Tuning a minibinder against a Flavobacterium toxin

The target is the toxin component of a toxin-antitoxin system from Flavobacterium sp., or possibly one domain of it. The site combines a stretch of beta strand with a neighboring helix and loops.

Target sequence: MIIADENIPVPIIEKLRLANIETFSVFDNLRGISDKEIIEFAQNPPKIILTEDKDFGDLVFAYNQKKVSVILLRYHYLELEKIESILINFLQNHIVEEHSFIVITSKNIRIRKF

Starting binder, 73 residues: GLPEPLTYIYIRLDENGNIVRETVFIIYSLAELVALMREYGLEYDEDEDDEEAIDRAFDRIFDVEAELEEAEQ

In silico complex, binder last:
């Protein structure tokens, strides 16, 4: 299950759901929730937080209890459709291990393992 | 120094978003991080968090490698 933070564009959320990837929108369901509360929500059961905010990703490692992973999207707004395809292909073909920090751009993916 | 080795998996994508290469980087110490940063023209900032420094280093590495790859085409 993907937890999309409040800044993830709706088209990305829609594409994830069309690909049968369960996605929970913070903007639609939990507006105003603190970053710490999002991280706590994502631990039981373990979930993947999808964000475009590097500072939020850093906070996940500060509060992470070894069950939460983060995907940080970094792309130019003209690349939205490309980043959607890359994200979905990655999620369909790779197992996201717990406690992983993943950065996805239009040119590369990097995975930090602890 | 770093309390534990850092492992990064780097995946290079082609212009269509397909995976071209997968490489594993393991960083064992602060000295290794500093050397890697300097190899790519970055300076380690003692006031910077190590994870921020690593993220900055890999951003630069990926940018440089992408530029070199484009130049070869």
């Amino acid at each position: 299950m993907i937890i999309a933070d409040e800044n993830i564009p709706v088209p990305i959320i829609e594409k994830l759901r069309l690909a049968n990837i369960e996605t929970f929108s913070v903007f639609d369901n939990l507006r105003g929730i603190s970053d710490k509360e999002i991280i706590e929500f994502a631990q039981n059961p373990p979930k993947i937080i999808l964000t475009e905010d590097k500072d939020f990703g850093d906070l996940v490692f500060a509060y992470n209890q070894k069950k939460v992973s983060v995907i940080l999207l970094r792309y130019h707004y003209l690349e939205l459709e490309k980043i959607e395809s890359i994200l979905i292909n990655f999620l369909q073909n790779h197992i996201v291990e717990e406690h992983s920090f993943i950065v996805i751009t239009s040119k590369n993916i990097r995975i930090r393992k602890f | 120094g770093l309390p534990e080795p850092l492992t990064y998996i780097y995946i290079r994508l082609d212009e269509n978003g397909n995976i071209v290469r997968e490489t594993v980087f393991i960083i064992y110490s602060l000295a290794e991080l500093v050397a890697l940063m300097r190899e790519y023209g970055l300076e380690y900032d003692e006031d910077e968090d190590d994870e921020e420094a690593i993220d900055r280093a890999f951003d630069r590495i990926f940018d440089v490698e992408a530029e070199l790859e484009e130049a070869e085409q």

All structures and outcomes here are computed predictions, and none has been confirmed by experiment.

The binder's first strand pairs with the target's through backbone hydrogen bonds, while its second helix supplies acidic side chains. Residues numbered up to 73 below are the binder's, and all higher numbers are the target's. Each variant is built on and compared with the incumbent, the best design so far.

The first variant combines Tyr10His, at a strand residue resting on Asn108, with Asp55Ser, at a helix residue grazing Arg110. It is predicted to be roughly neutral and is not kept. His10 lies against Asn108 and Arg110, while Ser55 brushes Arg112, so a smaller ring seems acceptable at position 10.

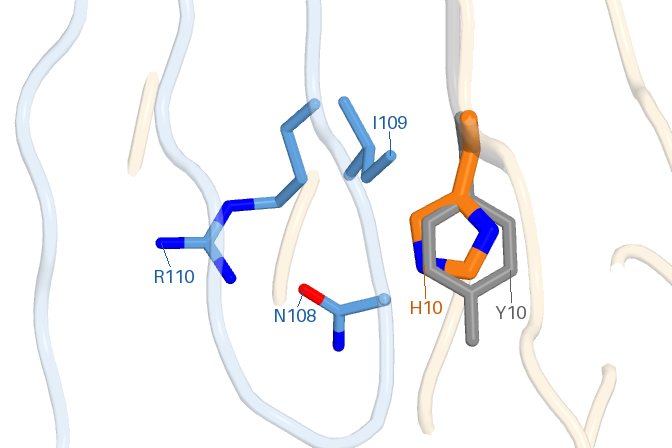
Tyr10His beside target Asn108, Ile109 and Arg110, with the old side chain gray, the new one orange and target residues blue. In every panel, a dashed line is a polar contact in that particular model; the discussion ignores those that don't recur across predictions.

Next come Leu13Tyr, Phe62Ser and Ala66Tyr. Leu13 packs against Ile86, Lys107, Asn108 and Ile109 and bonds to the Lys107 backbone, while the two helix residues have no consistent target contact. The calculation disfavors this variant and finds no reliable binding mode. Tyrosine may be too bulky for the leucine's niche, though the helix substitutions could also be responsible.

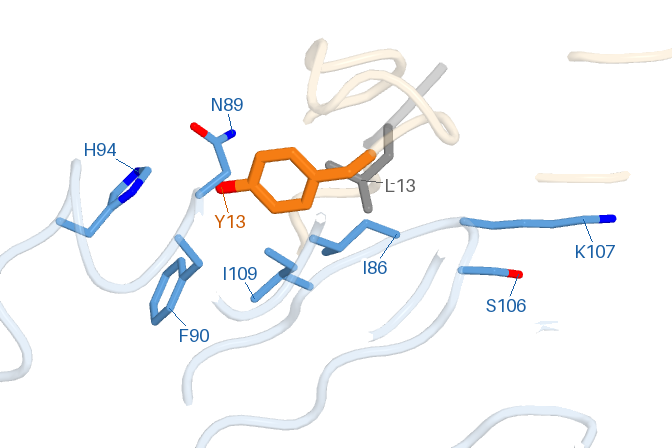
Leu13Tyr overlaid on the earlier pose, near target Ile86, Phe90 and Ile109.

Ile9Leu alters a strand residue that pairs with Ile111 and leans on it and Lys113, and Leu13Gln accompanies it at the Ile86 contact. Predicted binding is far weaker, with no dependable pose. A polar amide probably suits that greasy patch poorly, and leucine is also a weaker strand former than isoleucine.

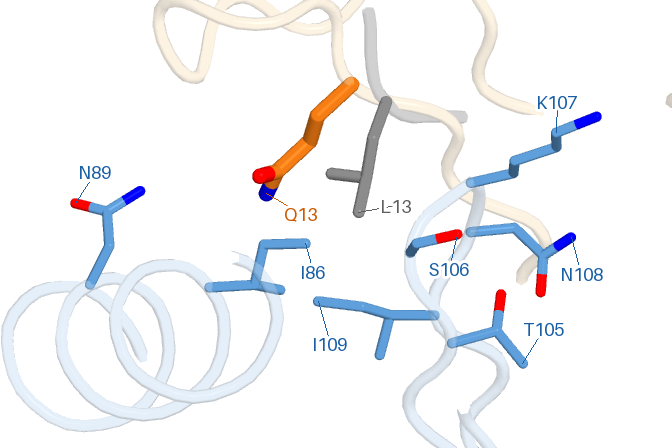
Leu13Gln overlaid on the earlier pose, near target Ile86, Lys107 and Ile109.

Leu6Ile, Tyr8Phe and Ile11Val all fall on the strand, where Leu6 touches Phe114, Tyr8 packs and hydrogen bonds with Arg112, and Ile11 pairs with Ile109. The prediction is about level, so the incumbent stays. Ile6 only skims Lys113, Phe8 keeps the packing without the hydrogen bond, and Val11 retains its contacts. Ile54 now reaches Arg112, and Phe58 both Ile111 and Arg112, perhaps offsetting the losses.

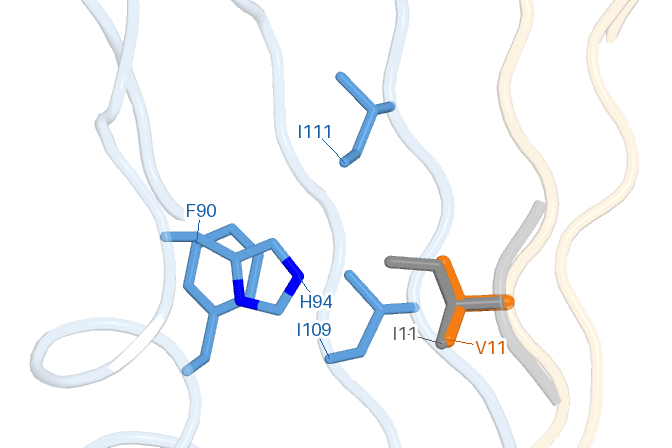
Ile11Val among target Phe90, His94, Ile109 and Ile111.

Asp14Lys changes a loop residue that grazes Lys82, and Asp59Asn changes a salt bridge partner of Arg110. The pair comes out behind in the prediction, and its placement is uncertain. Both make the binder less negative beside a basic surface, a plausible cost that cannot be assigned to either alone.

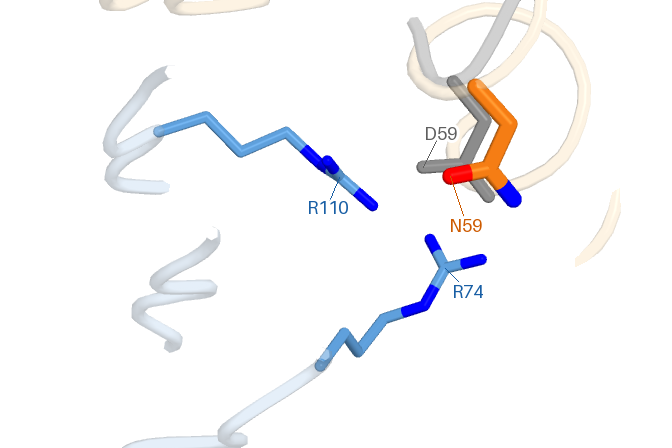
Asp59Asn overlaid on the earlier pose, near target Arg74 and Arg110.

Leu6Val and Tyr8Glu replace the residues against Phe114 and Arg112, along with Phe58Asn, which has no regular contact to lose. The set is predicted to be deleterious, and no convincing complex forms. Glutamate might seem a natural partner for arginine, but losing two aromatic rings may strip away packing, including some within the binder.

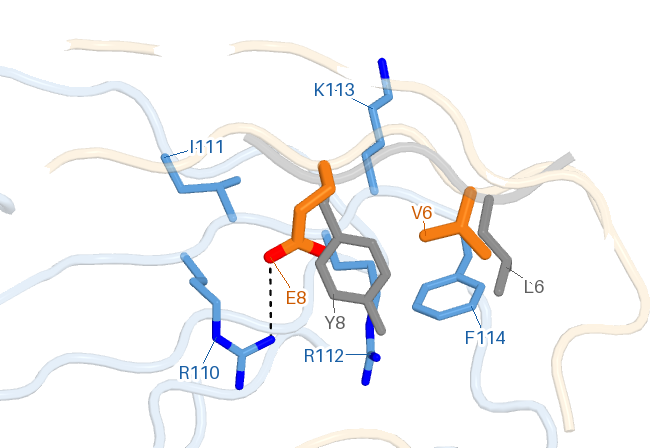
Tyr8Glu and Leu6Val near target Arg112, Lys113 and Phe114.

Thr7Ile and Ile9Thr trade side chains along the strand. Thr7 pairs with the Lys113 backbone, and Ile9 pairs with Ile111 while packing on it and Lys113. The calculation favors the swap, which becomes the incumbent. Both backbone pairings persist, and Thr9 still packs on Ile111 but leaves Lys113. Both side chains are beta-branched and suit a strand, but the contacts do not explain the gain.

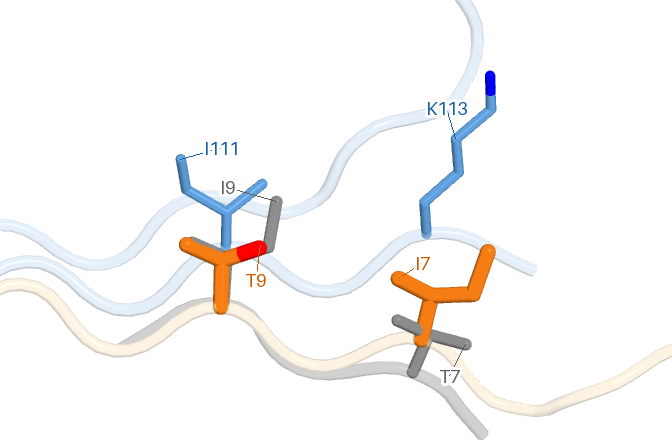
Ile9Thr and Thr7Ile opposite target Ile111 and Lys113.

Glu15Lys sits in a loop whose backbone bonds to Lys82, and its partner Glu22Asp shortens a second-strand residue that brushes His94. Predicted binding is weaker. Lys15 preserves the backbone bond, while Asp22 loses touch with His94, which may account for the decline.

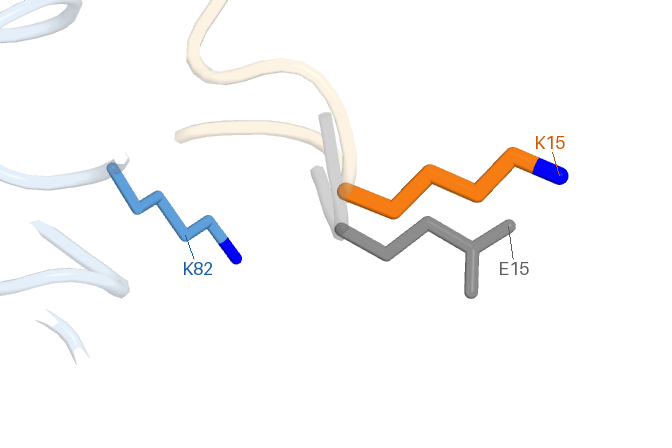
Glu15Lys next to target Lys82.

Another variant joins Glu15Asp, at the same Lys82 bond, with Gly17Ala and Phe62Asn. Gly17 lightly touches Lys82, Ile86 and Asn89, and Phe62 rests on Arg110 in the current incumbent. The result comes out behind in the prediction. Asp15 barely reaches Lys82, Ala17 packs on Ile86, and Asn62 shifts to Lys107 and Asn108, hydrogen bonding with the latter. Phe58 meets Arg110 and Asp59 gains a salt bridge to Arg74, but Asp55 loses one to Arg112. The new contacts apparently fail to repay those lost.

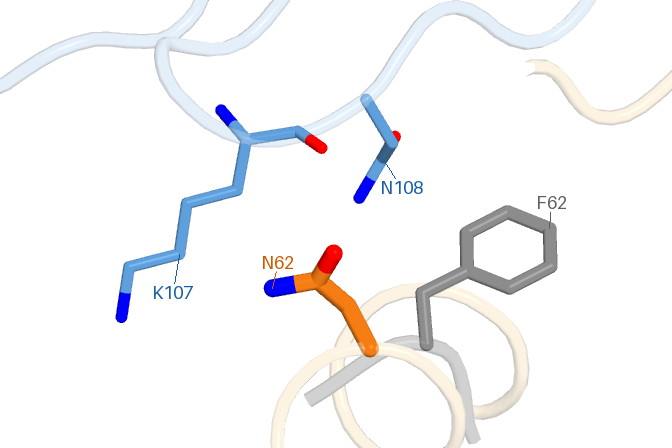
Phe62Asn near target Lys107 and Asn108, with the old binder overlaid on the new pose.

Ile11Leu and Leu13Gln together alter the strand residues lying against Ile109 and Ile86. This is strongly disfavored by the calculation, which cannot settle on a pose. The likely problems are polarity at position 13 and the loss of beta branching at 11.

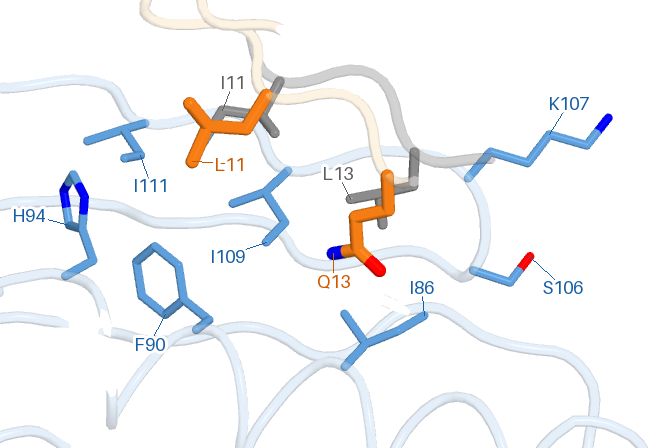
Leu13Gln and Ile11Leu near target Ile86, Phe90 and Ile109.

Arg12Gly removes a strand side chain from a residue that only skims Lys107, and Met37Ala trims a first-helix residue with no steady contact. The prediction hardly moves, and neither is kept. Gly12 still skims Lys107 and Ala37 stays clear, suggesting that neither original side chain contributes much.

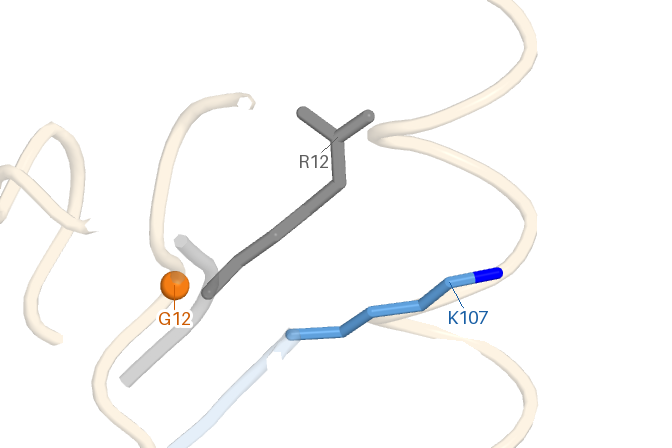
Arg12Gly beside target Lys107.

Leu13Gln, again at the Ile86 contact, is now paired with Ile19Tyr, at a loop residue grazing His94. The variant comes out far behind in the prediction, without a trustworthy pose. Glutamine at 13 is never tested alone, but the same large drop with three different partners points to a need for a nonpolar side chain there.

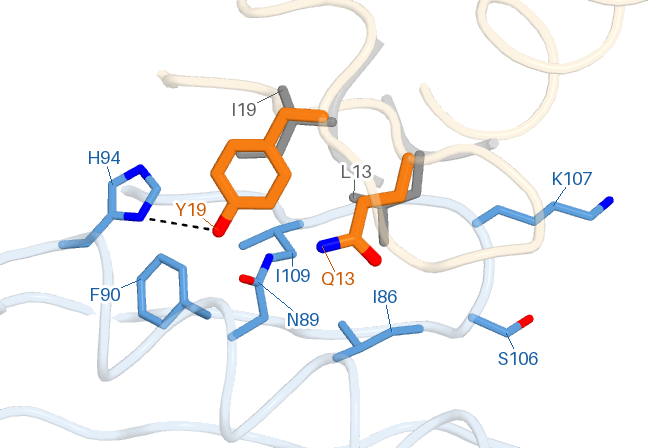
Leu13Gln and Ile19Tyr near target Ile86, Phe90 and His94.

Asp59Glu lengthens the salt bridge partner of Arg110, while Ala66Gln extends a helix residue with no consistent contact. Predicted binding is stronger, and this becomes the incumbent. Glu59 keeps the bridge, Gln66 hydrogen bonds to Asn108 and Arg110, and Ile7 settles against Lys113. Glutamine's reach to these polar groups is an attractive explanation, though the two substitutions are not separated.

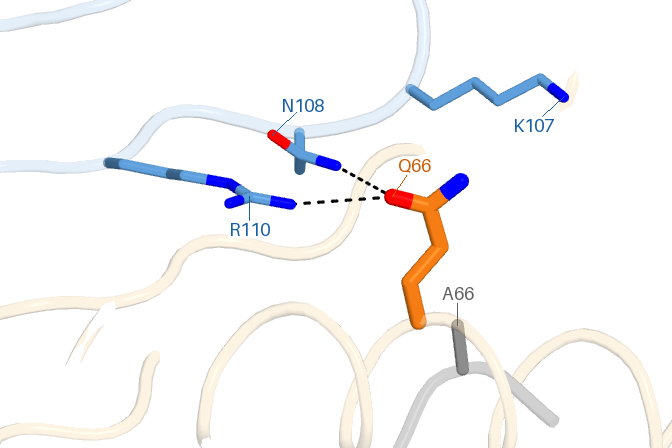
Ala66Gln near target Lys107, Asn108 and Arg110.

Glu15Lys returns at the Lys82 bond, with Glu65Met and Glu67Ala at helix positions that make no regular target contact. The combination is predicted to be beneficial and is carried forward. Lys15 keeps the backbone bond, and the other two remain off the interface. Tyr8 gains Phe114, while Ile7 loses its packing on Lys113 and Tyr10 on Arg110. These shifts offer no clear reason, but lysine at 15 is evidently tolerable in some settings.

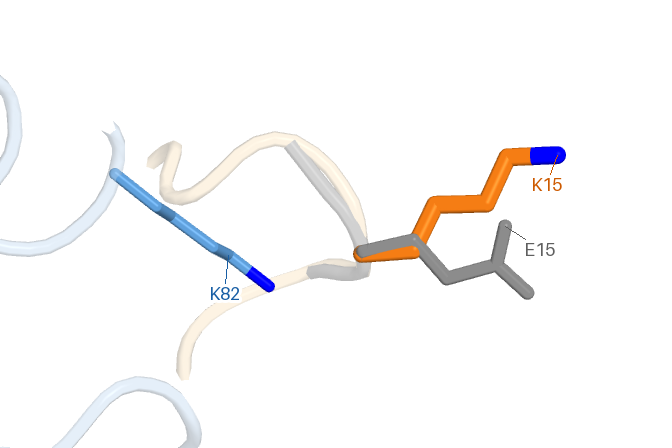
Glu15Lys alongside target Lys82.

Ile7Met changes the backbone partner of Lys113, and Glu51Thr a helix residue now resting on Phe114. The calculation sees little difference, so the incumbent stands. Both contacts survive, although Tyr8 leaves Phe114. Backbone pairing at position 7 seems to accommodate several side chains.

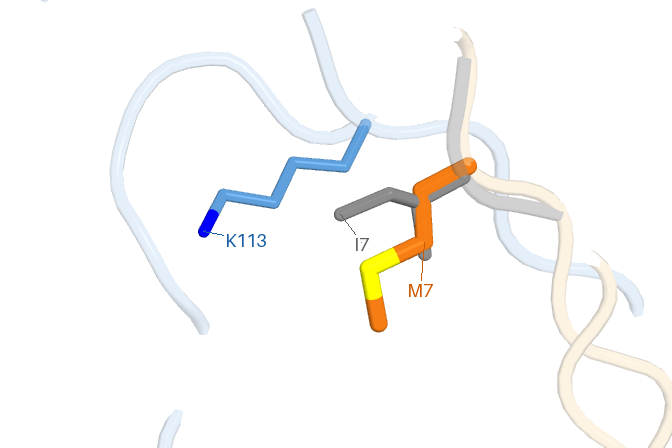
Ile7Met opposite target Lys113.

Arg12Gly, at the light Lys107 contact, is then combined with Phe58Met, which has no steady contact, and Glu59Asn, at the Arg110 salt bridge. This variant comes out ahead in the prediction and takes over. Gly12 brushes Lys107 and Asn108, Met58 stays clear, and Asn59 hydrogen bonds to Arg110. Glu51 gains a salt bridge to Arg112 and Gln66 packs on Lys107, while the Tyr8 to Phe114, Tyr10 to Asn108 hydrogen bond and Leu13 to Ile109 contacts lapse. The helix may sit better overall, and a charge at 59 appears dispensable here.

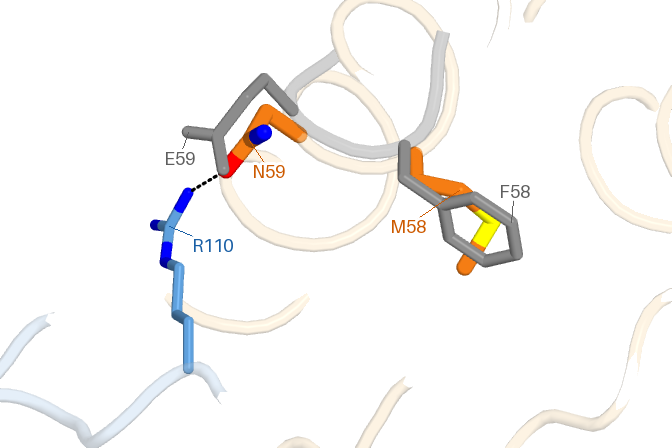
Glu59Asn and Phe58Met near target Arg110.

That design is the overall best, with a confidently modelled interface and far stronger predicted binding than the start. It carries Thr7Ile, Ile9Thr, Arg12Gly, Glu15Lys, Phe58Met, Asp59Asn, Glu65Met, Ala66Gln and Glu67Ala.

Final sequence: GLPEPLIYTYIGLDKNGNIVRETVFIIYSLAELVALMREYGLEYDEDEDDEEAIDRAMNRIFDVMQALEEAEQ

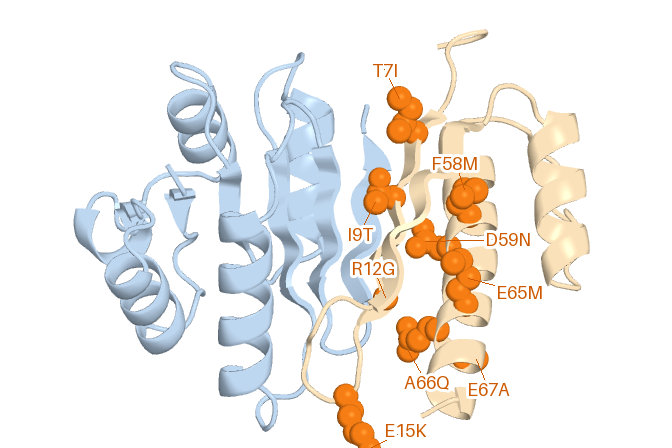
The final complex, with the target pale blue, the binder pale orange and side chains that differ from the start as orange spheres.

The predictions favor a binder strand whose positions 7, 9, 11 and 13 pair with the backbones of target Lys113, Ile111, Ile109 and Lys107. They favor leucine at 13 against Ile86, beta-branched residues at 9 and 11, the latter nonpolar against Phe90, His94 and Ile109, and rings at 8 and 10 over Arg112 and Asn108. The loop backbone at 15 holds Lys82, and Glu22 reaches His94.

On the helix, the favored design meets target Arg112 with Glu51 and Asp55, Arg110 with Asp63, and Lys107 with Glu70. Phe62 lies on Arg110, position 59 offers it an acid or amide, and Gln66 bonds to both it and Asn108. Since every variant carries several substitutions, the warnings are inferences. The predictions argue most strongly against glutamine at 13, and more tentatively against tyrosine there, leucine at 9 or 11, a shorter acid at 22, and small or polar replacements for the rings at 8 and 62.